Mutations in a minibinder directed at a clostridial zinc ribbon protein

The target was a zinc ribbon domain-containing protein from Clostridium, possibly a single domain of it. Its site comprised several strands, an adjoining helix and nearby loops, and offered both hydrophobic and charged side chains to a helical, 81-residue minibinder. Every structure and binding outcome described here was computed rather than measured.

Target sequence: MFCKACGKEVGDEDSFCKYCGKQLKEVEKDYTISYKILWYDMCYFGNREKIKEKGSFISTIKVSSMNKLDASSKAMYKIKEIYNDIYSNYHWREWNYIIMCIY

Starting binder sequence: NILERARAMYRYLRYMVKNGSRRQLRQVLRRAEYRAEEVRRKLREEAEQGESDEDEEIELAQVLNNIEFMMRLIRRFLRSQ

In silico complex, binder last:
């Protein structure tokens, strides 16, 4: 293959051009995502119906990804995989996640 | 700007979930849908132009997720007795 920046021939497996230093392929980095889980219950008592924020906690997850945007997407799928069975088994409960920081 | 309007909508939805009547919750859903669609359009425009700020795109996606979550919660509540 040829480096698009300098035009010189480079190896097909090279991550960086040895002549100009241009990145030739995407490189995964480790990201730490801090996130919050929160859940709401729908309370039905007599003639009263109410939505209550019942709890929250903060946790972290690590993903290997090309950039923050991709890392955020991967984190979303992993967070859902972890918590969906815990919080989706109750017909009176809804849950959400909030990504707080990506390092 | 769009991000600040979306964040304000999310705060208002949290307030309305805590304090609003069923009628008020129906009314806020219409406003929330308008705001959510505004954010969706902005995200589509940034993707098509390819000139997006990565951090802004993440923030827009998160606030959209939050608004959509609150709307689902309210809709589910309103459909139950």
């Amino acid at each position: 293959m040829f480096c698009k920046a300098c035009g010189k021939e480079v190896g097909d497996e090279d991550s960086f051009c040895k002549y100009c230093g241009k990145q030739l392929k995407e490189v995964e980095k480790d990201y730490t995502i801090s996130y919050k889980i929160l859940w709401y219950d729908m309370c039905y008592f007599g003639n009263r119906e109410k939505i209550k924020e019942k709890g929250s906690f903060i946790s972290t997850i690590k993903v290997s990804s090309m950039n923050k945007l991709d890392a955020s997407s991967k984190a979303m799928y992993k967070i859902k995989e972890i918590y969906n069975d815990i919080y989706s088994n109750y017909h009176w409960r809804e849950w959400n996640y909030i990504i707080m920081c990506i390092y | 700007n769009i991000l600040e309007r979306a964040r304000a909508m999310y705060r208002y939805l949290r307030y309305m979930v805590k304090n609003g009547s069923r009628r008020q919750l129906r009314q806020v859903l219409r406003r929330a849908e308008y705001r959510a669609e505004e954010v969706r359009r902005k995200l589509r425009e940034e993707a098509e132009q390819g000139e997006s700020d990565e951090d802004e795109e993440i923030e827009l996606a998160q606030v959209l997720n939050n608004i959509e979550f609150m709307m689902r919660l309210i809709r589910r509540f309103l459909r139950s007795q």

Each candidate was made from the running best, initially the starting binder, and compared with it. Mutated residues always belong to the binder, and the partners they contacted to the target.

The first candidate changed leucine 25 to methionine and leucine 73 to valine. Leu25 had no steady contact, while Leu73, in the third helix, lay against target Tyr40, Ile51 and Glu94. Predicted binding improved after these mutations, and both were carried forward. Met25 reached Ile51, and Val73 kept the old partners while adding Met42. The binder may have settled more snugly on these strands, although neither mutation was tested alone.

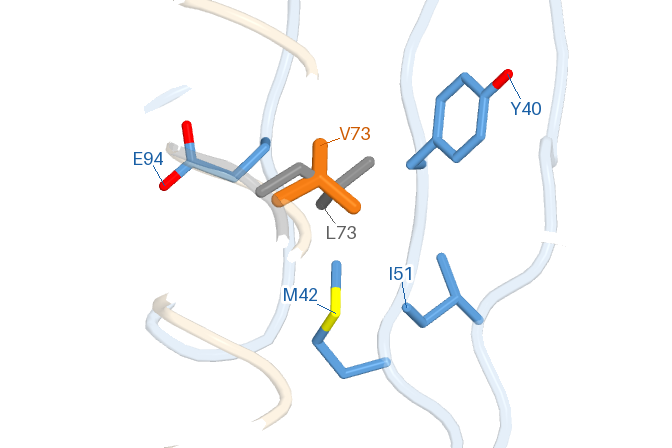
Leucine 73 to valine beside target Tyr40, Met42, Ile51 and Glu94, with the old side chain gray, the new one orange and target residues blue. The close-ups each come from a single predicted structure, whose polar contacts are dashed; the text counts only contacts that most of the models share.

The next candidate changed isoleucine 58 to methionine, phenylalanine 69 to methionine, methionine 70 to glutamate and glutamine 81 to glutamate. Ile58 had contacted target Lys68, Leu69, Ser72 and Ile102; Phe69 covered Leu38, Tyr40 and Glu94 through Asn96; Met70 touched Tyr40; and Gln81 grazed Glu49. Set against the running best, this variant was a far weaker predicted binder. Met58 retained only Lys68 and Ile102, Met69 touched just Asn96 and Tyr97, and Glu81 had no steady partner. Hydrogen bonds from Glu70 to Tyr40 and Asn96 apparently could not offset the lost packing.

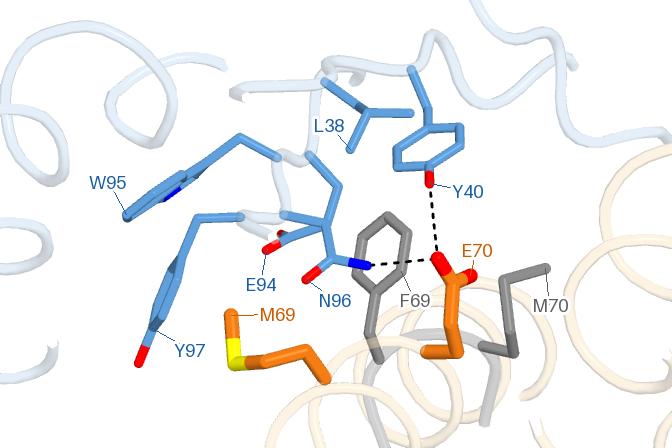
Phenylalanine 69 to methionine and methionine 70 to glutamate, near target Tyr40, Trp95 and Asn96.

The third candidate changed glutamate 54 to threonine, asparagine 65 to histidine, phenylalanine 69 to glutamate and phenylalanine 77 to tyrosine. Glu54 had hydrogen-bonded to the backbone of target Lys68 and Leu69, and Asn65 to Asn96 and Tyr97. Phe69 lay across the strands, and Phe77 against Glu49, Lys50 and Ile51. With these mutations, the modelled grip was far looser. The pose shifted, Thr54 lost steady contact and Glu69 kept only Asn96, although His65 and Tyr77 gained partners. Loss of the aromatic ring at 69 was again a plausible contributor.

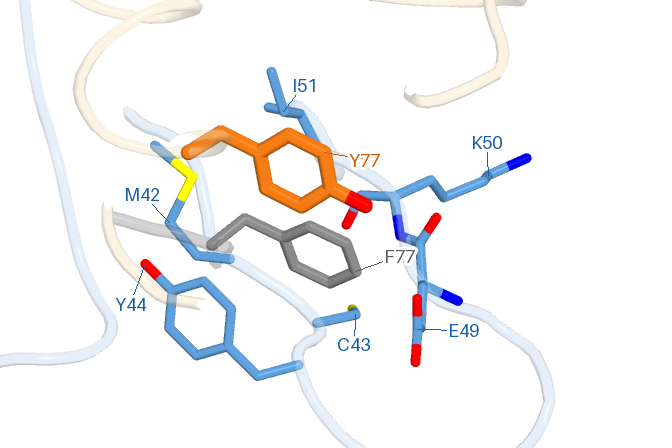
Phenylalanine 77 to tyrosine, near target Met42, Tyr44, Glu49, Lys50 and Ile51.

Glutamate 57 to serine was then paired with glutamine 81 to alanine. The old residues had rested on target Leu69 and brushed Glu49, respectively. The prediction was of essentially unaltered binding, and the running best was retained. The smaller replacements kept those same contacts, suggesting that neither long polar side chain was essential.

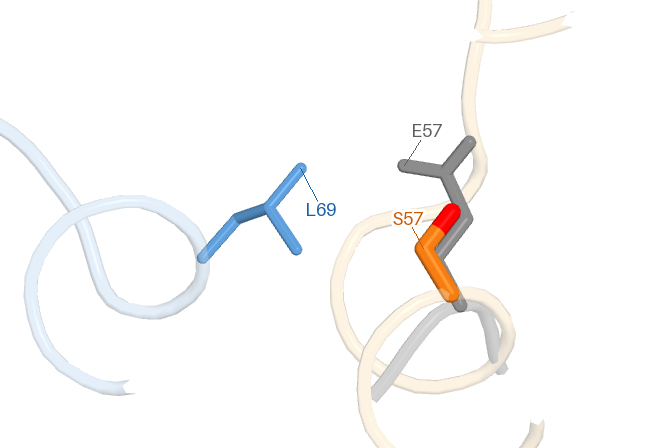
Glutamate 57 to serine, beside target Leu69.

The fifth candidate changed valine 17 to phenylalanine and asparagine 65 to histidine. Val17, in the first helix, had touched target Tyr40 and Ile51, while Asn65 bonded to Asn96 and Tyr97. The mutant was expected to bind about as avidly as the running best and was not adopted. Phe17 contacted Met42 and Lys50 instead, and His65 kept the Asn96 hydrogen bond and the packing on Tyr97. Gains and losses may have balanced.

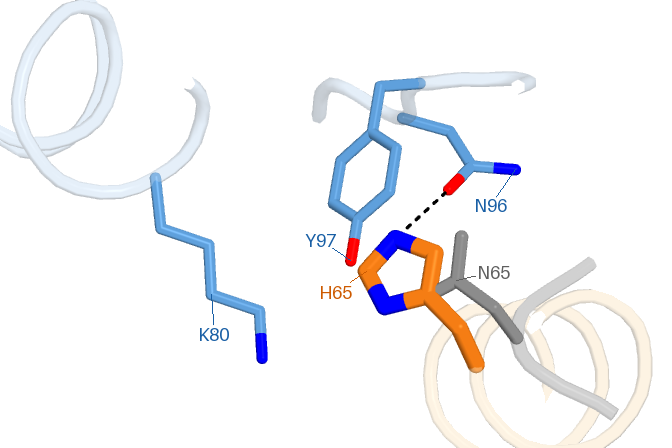
Asparagine 65 to histidine, near target Lys80, Asn96 and Tyr97.

Another candidate changed aspartate 55 to proline, glutamine 62 to arginine, arginine 76 to leucine and serine 80 to glutamine. Asp55 and Arg76 had formed salt bridges with target Lys68 and Glu94, respectively. Gln62 had bonded to the backbone of Tyr97 and Ile99, and Ser80 to Glu49. Assessed computationally, the variant bound much less strongly. Both salt bridges disappeared, Arg62 lost the Tyr97 bond, and Gln80 merely lay against Met42 and Glu49. The missing polar anchors probably mattered, and proline may also have strained the helix.

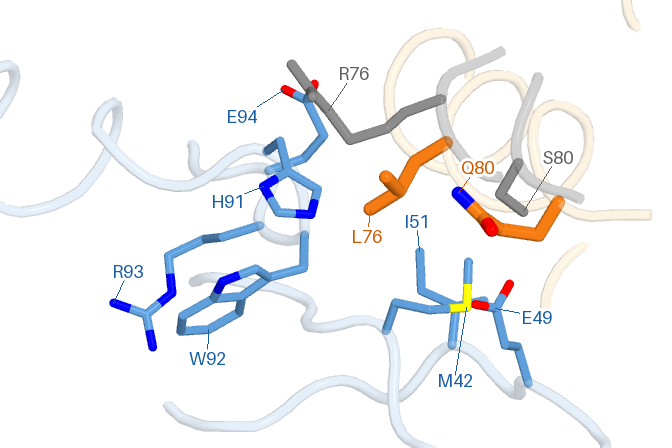
Arginine 76 to leucine and serine 80 to glutamine, near target Met42, Glu49, Trp92 and Glu94.

The seventh candidate changed valine 17 to lysine and arginine 72 to phenylalanine. Val17 had packed against target Tyr40 and Ile51, while Arg72 paired with Glu94 and bonded to the Trp95 backbone. Predicted binding deteriorated sharply. No reliable pose emerged, so new contacts could not be assigned. Placing a charge at a hydrophobic contact and removing one from a salt bridge could each have been harmful.

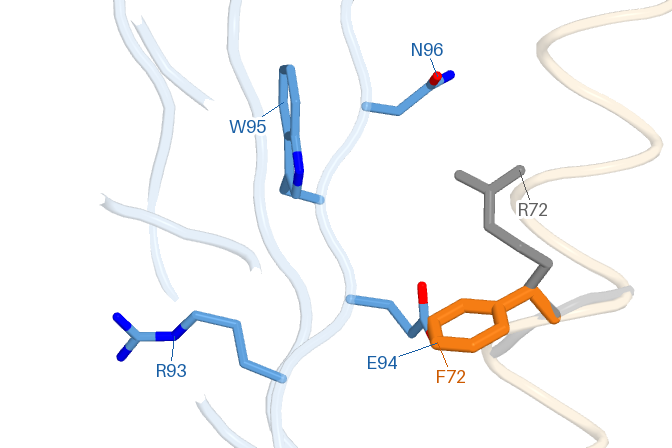
Arginine 72 to phenylalanine, with the variant laid onto the earlier design's pose, near target Glu94 and Trp95.

The following candidate changed glutamate 54 to tyrosine, glutamate 57 to methionine, asparagine 65 to valine and glutamine 81 to asparagine. Glu54 had contacted target Asn67 through Leu69, Glu57 touched Leu69, Asn65 bonded to Asn96 and Tyr97, and Gln81 grazed Glu49. This variant was a stronger predicted binder and became the running best. Tyr54 hydrogen-bonded to Glu26 and Asn67, Met57 lay on Leu69, Val65 packed against Tyr97, and Asn81 remained peripheral. Nonpolar side chains plausibly suited Leu69 and Tyr97, but individual contributions were unresolved.

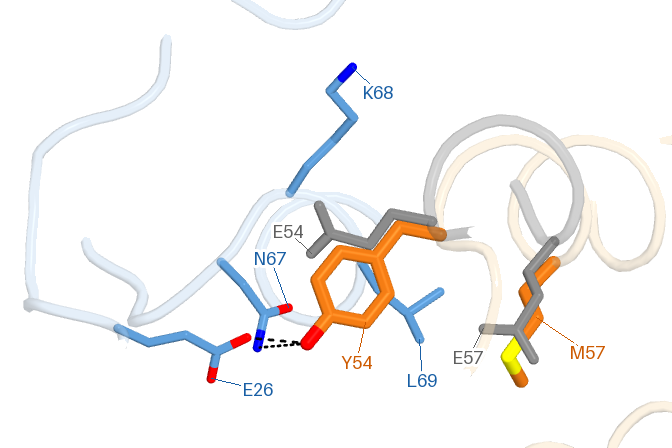
Glutamate 54 to tyrosine and glutamate 57 to methionine, near target Glu26, Asn67, Lys68 and Leu69.

The ninth candidate changed tyrosine 54 to glutamate and valine 65 to glutamine, replacing the residues that bonded to target Glu26 and Asn67 and packed on Tyr97, respectively. Once these mutations were made, the binder was predicted to hold the target far more loosely. Glu54 stayed against Asn67 through Leu69 without those hydrogen bonds, while Gln65 bonded to Asn96 and Tyr97. The contacts did not readily explain so large a decline.

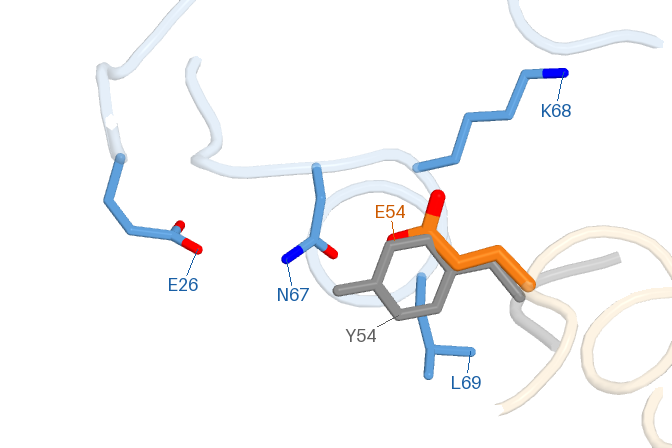
Tyrosine 54 to glutamate, near target Glu26, Asn67, Lys68 and Leu69.

Alanine 61 to valine was next combined with arginine 76 to leucine. Ala61 had only brushed target Met76, whereas Arg76 touched Met42, bonded to the His91 backbone and paired with Glu94. Modelling indicated severely impaired binding. Val61 had no steady contact, and Leu76 lay against Met42 and Trp92 through Glu94. Nonpolar packing seemed a poor substitute for the arginine's polar bonds, although the valine may have shared responsibility.

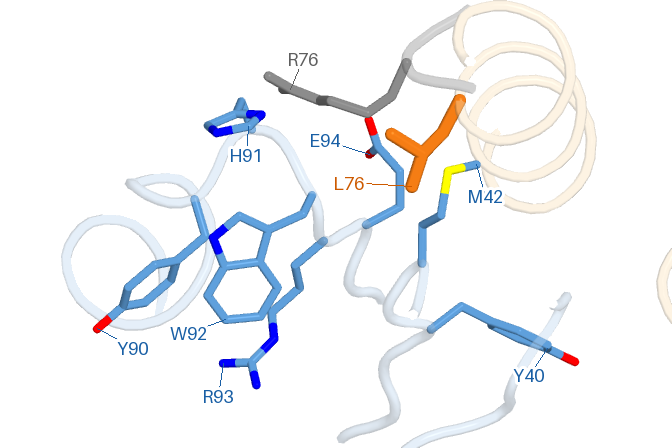
Arginine 76 to leucine, near target Met42, His91, Trp92, Arg93 and Glu94.

The eleventh candidate changed tyrosine 34 to arginine and phenylalanine 77 to leucine. Tyr34, in the second helix, had no steady contact, and Phe77 touched target Met42, Glu49 and Ile51. The mutant was expected to bind more avidly, and both mutations entered the running best. Leu77 nestled against Met42, Tyr44 and Lys50, while binder Ala61 and Val65 now packed on target Met76. The smaller leucine may have let the helix seat better, though an indirect effect of Arg34, which also lacked steady contacts, remained possible.

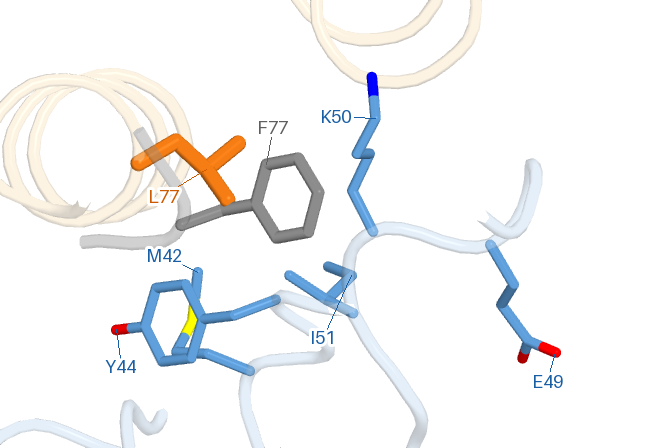
Phenylalanine 77 to leucine, near target Met42, Tyr44, Glu49, Lys50 and Ile51.

A further candidate changed tyrosine 54 to asparagine, valine 73 to methionine, arginine 76 to leucine and serine 80 to phenylalanine. Tyr54 had bonded to target Glu26, Val73 touched Ile51 and Glu94, Arg76 engaged Tyr90, His91 and Glu94, and Ser80 rested on Tyr44. In the computed comparison, the variant bound less strongly. Asn54 kept only Leu69, Met73 and Leu76 both lay on Met42 and Glu94, and Phe80 made only glancing contact. New bonds from the binder's backbone to target Arg48 apparently did not compensate for the lost polar interactions.

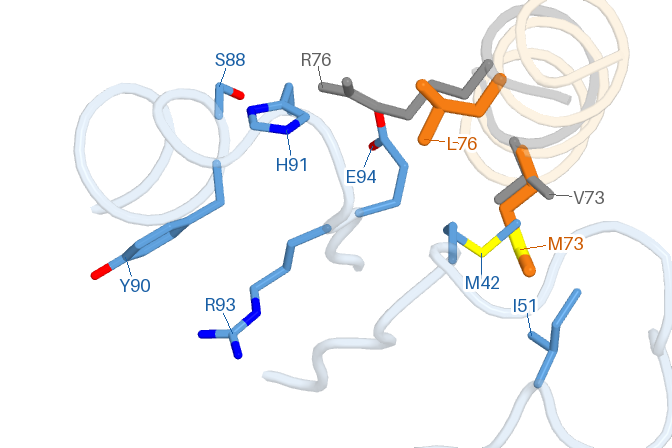
Arginine 76 to leucine and valine 73 to methionine, near target Met42, Ile51, His91 and Glu94.

The thirteenth candidate changed tyrosine 54 to phenylalanine and leucine 77 to lysine. Tyr54 had bonded to target Glu26 and covered Asn67 through Leu69, while Leu77 contacted Met42, Tyr44 and Lys50. Predicted binding fell steeply, and the complex could not be modelled with confidence. Phenylalanine lacked the hydrogen-bonding hydroxyl, and lysine would have brought a positive charge into a largely hydrophobic patch beside Lys50; either could have contributed.

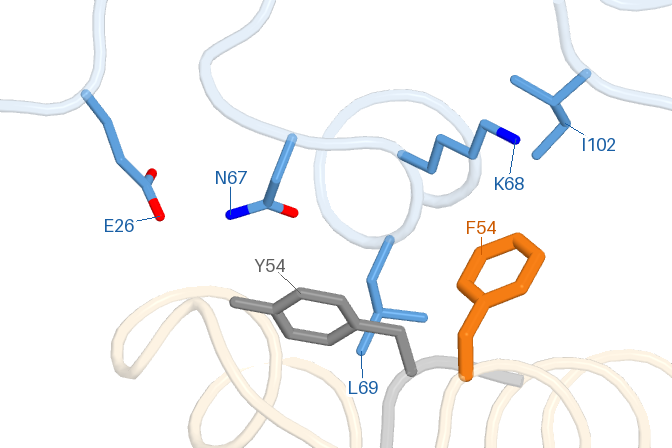
Tyrosine 54 to phenylalanine, near target Glu26, Asn67, Lys68 and Leu69.

Alanine 61 to valine was then paired with leucine 77 to phenylalanine. Ala61 had packed on target Met76, and Leu77 on Met42, Tyr44 and Lys50. Relative to the running best, this was a much weaker predicted binder. Phe77 kept those partners and added Cys43, but Val61 lost Met76, and binder Asp55 lost its salt bridge to Lys68. Because phenylalanine had served at 77 in earlier running bests, a poor fit of the branched valine was a reasonable, unproven explanation.

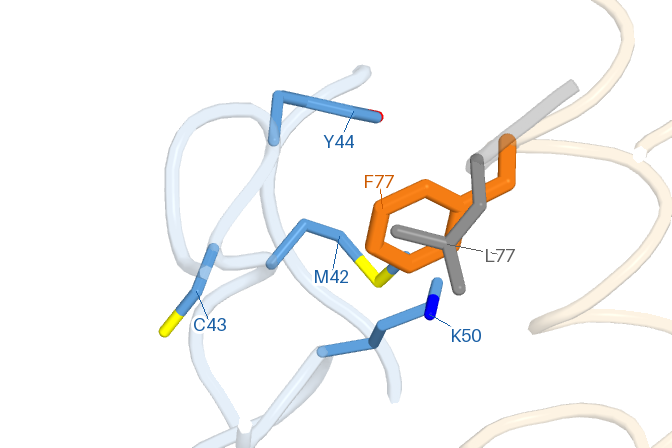
Leucine 77 to phenylalanine, near target Met42, Cys43, Tyr44 and Lys50.

The fifteenth candidate changed lysine 18 to phenylalanine and arginine 72 to leucine. Lys18 had grazed target Lys50, and Arg72 had engaged Glu94 and the Trp95 backbone. With both mutations in place, the predicted grip was far looser. The binder adopted a different pose, with Phe18 on target Ile58, Ser59 and Thr60, and Leu72 on Ile86 and Tyr90. This was consistent with Arg72 helping to fix the orientation, although the new aromatic residue might also have drawn the binder away.

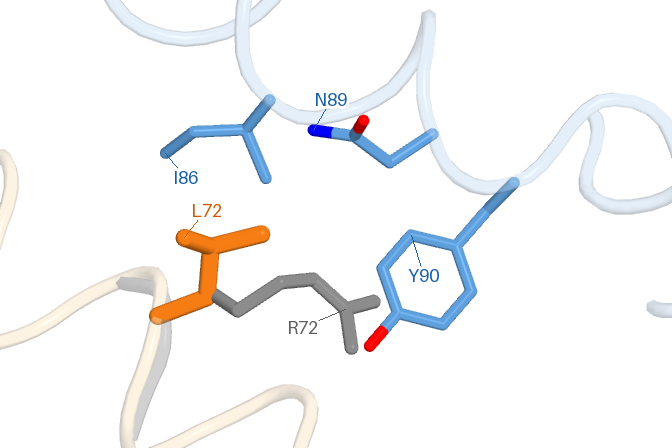
Arginine 72 to leucine, with the old binder laid onto the new pose, near target Ile86, Asn89 and Tyr90.

Another candidate changed tyrosine 54 to glutamate and arginine 76 to lysine. Tyr54 had bonded to target Glu26, and Arg76 to Glu94 and the backbone of Tyr90 and His91. Modelled binding was essentially unaltered, so the running best stood. Glu54 bonded to the backbone of Lys68 and Leu69, while Lys76 preserved the Glu94 salt bridge and bonded to the backbone of Tyr90 and Arg93. Positive charge thus appeared sufficient at 76. The tolerance of Glu54 here also cast suspicion on Gln65 in the ninth candidate, though the backgrounds differed.

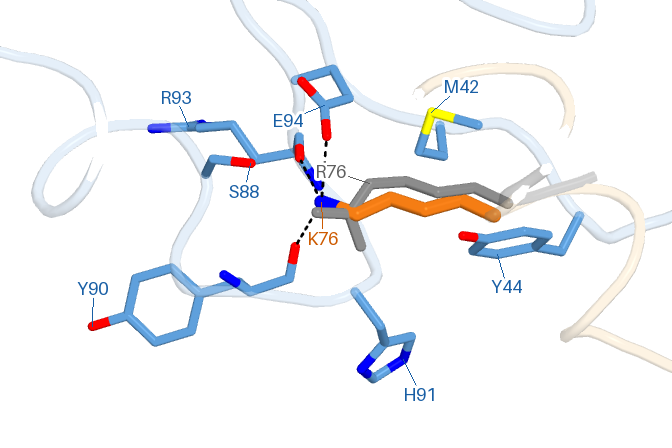
Arginine 76 to lysine, near target Tyr90, His91, Arg93 and Glu94.

The seventeenth candidate changed aspartate 55 to glutamate and alanine 61 to arginine, at the residues that paired with target Lys68 and packed on Met76, respectively. The mutant was expected to bind much as the running best did and was not kept. Glu55 maintained the salt bridge, while Arg61 lay along Leu69 and Met76 and hydrogen-bonded to Ser73. Position 61 could therefore accept a long, flexible side chain, suggesting that any difficulty with valine arose from branching near the backbone rather than size.

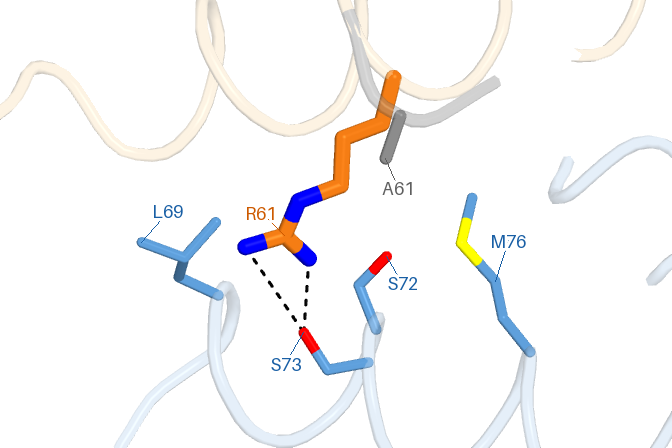
Alanine 61 to arginine, near target Leu69, Ser72, Ser73 and Met76.

The eighteenth candidate changed arginine 14 to leucine, methionine 16 to valine, arginine 76 to lysine and serine 80 to alanine. Arg14 and Met16 had no steady partners, Arg76 paired with target Glu94, and Ser80 touched Tyr44. By computation, the variant bound about as strongly as the running best, which was retained. Leu14 and Val16 also lacked steady contacts, Lys76 kept the salt bridge and Ala80 still touched Tyr44, so the important interactions seemed preserved.

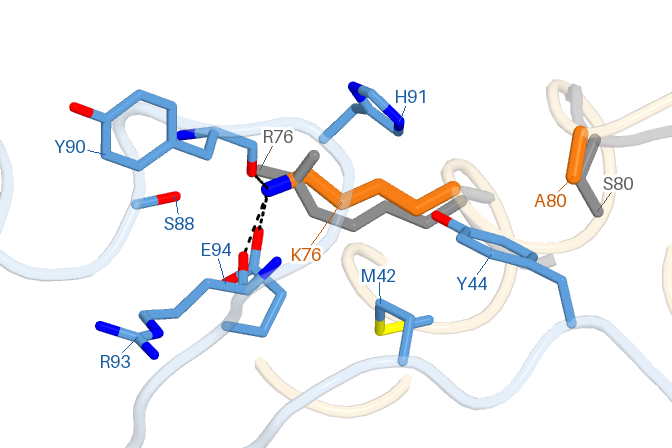
Arginine 76 to lysine and serine 80 to alanine, near target Tyr44, Tyr90, His91 and Glu94.

The best design overall was the eleventh candidate, which had a confidently modelled interface and was predicted to bind far better than the starting binder. It had accumulated Met25, Arg34, Tyr54, Met57, Val65, Val73, Leu77 and Asn81.

Final binder sequence: NILERARAMYRYLRYMVKNGSRRQMRQVLRRAERRAEEVRRKLREEAEQGESDYDEMIELAQVLVNIEFMMRVIRRLLRSN

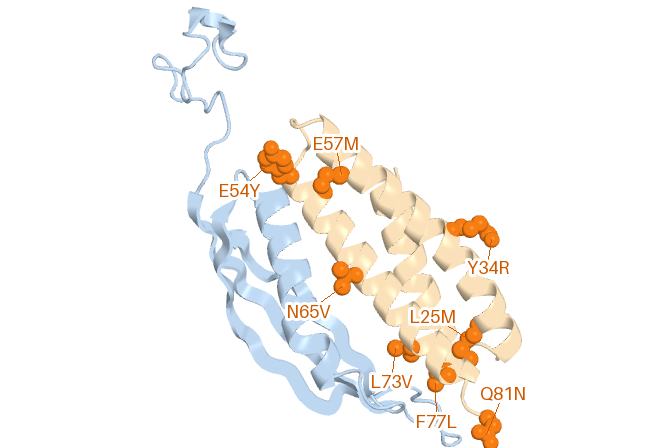
The whole final complex, with the target pale blue, the binder pale orange and side chains that differ from the start shown as orange spheres.

The predictions favored a binder whose third helix carried the interface, with nonpolar packing held between charged anchors. Near the target's helix, they favored tyrosine at binder position 54, although glutamate could serve, an acidic residue at 55 for target Lys68, and Met57 and Ile58 against Leu69. Alanine or arginine at 61 and valine at 65 suited target Met76. Along the target's strands, the favored design used binder Gln62 to bond to the backbone of Tyr97 and Ile99, Asn66 to bond to Asn96, and an aromatic ring at 69 against Tyr40 and Trp95. Target Glu94 was best met by arginine at 72 and arginine or lysine at 76, while compact hydrophobic residues at 73 and 77 suited the patch around target Ile51, Met42 and Tyr44.

The predictions disfavored hydrophobic replacements at binder positions 72 and 76, loss of the ring at 69, valine at 61, glutamine at 65, proline at 55, and lysine at 17 or 77. Because every candidate combined mutations, these preferences remained inferences, best supported where different combinations gave similar outcomes.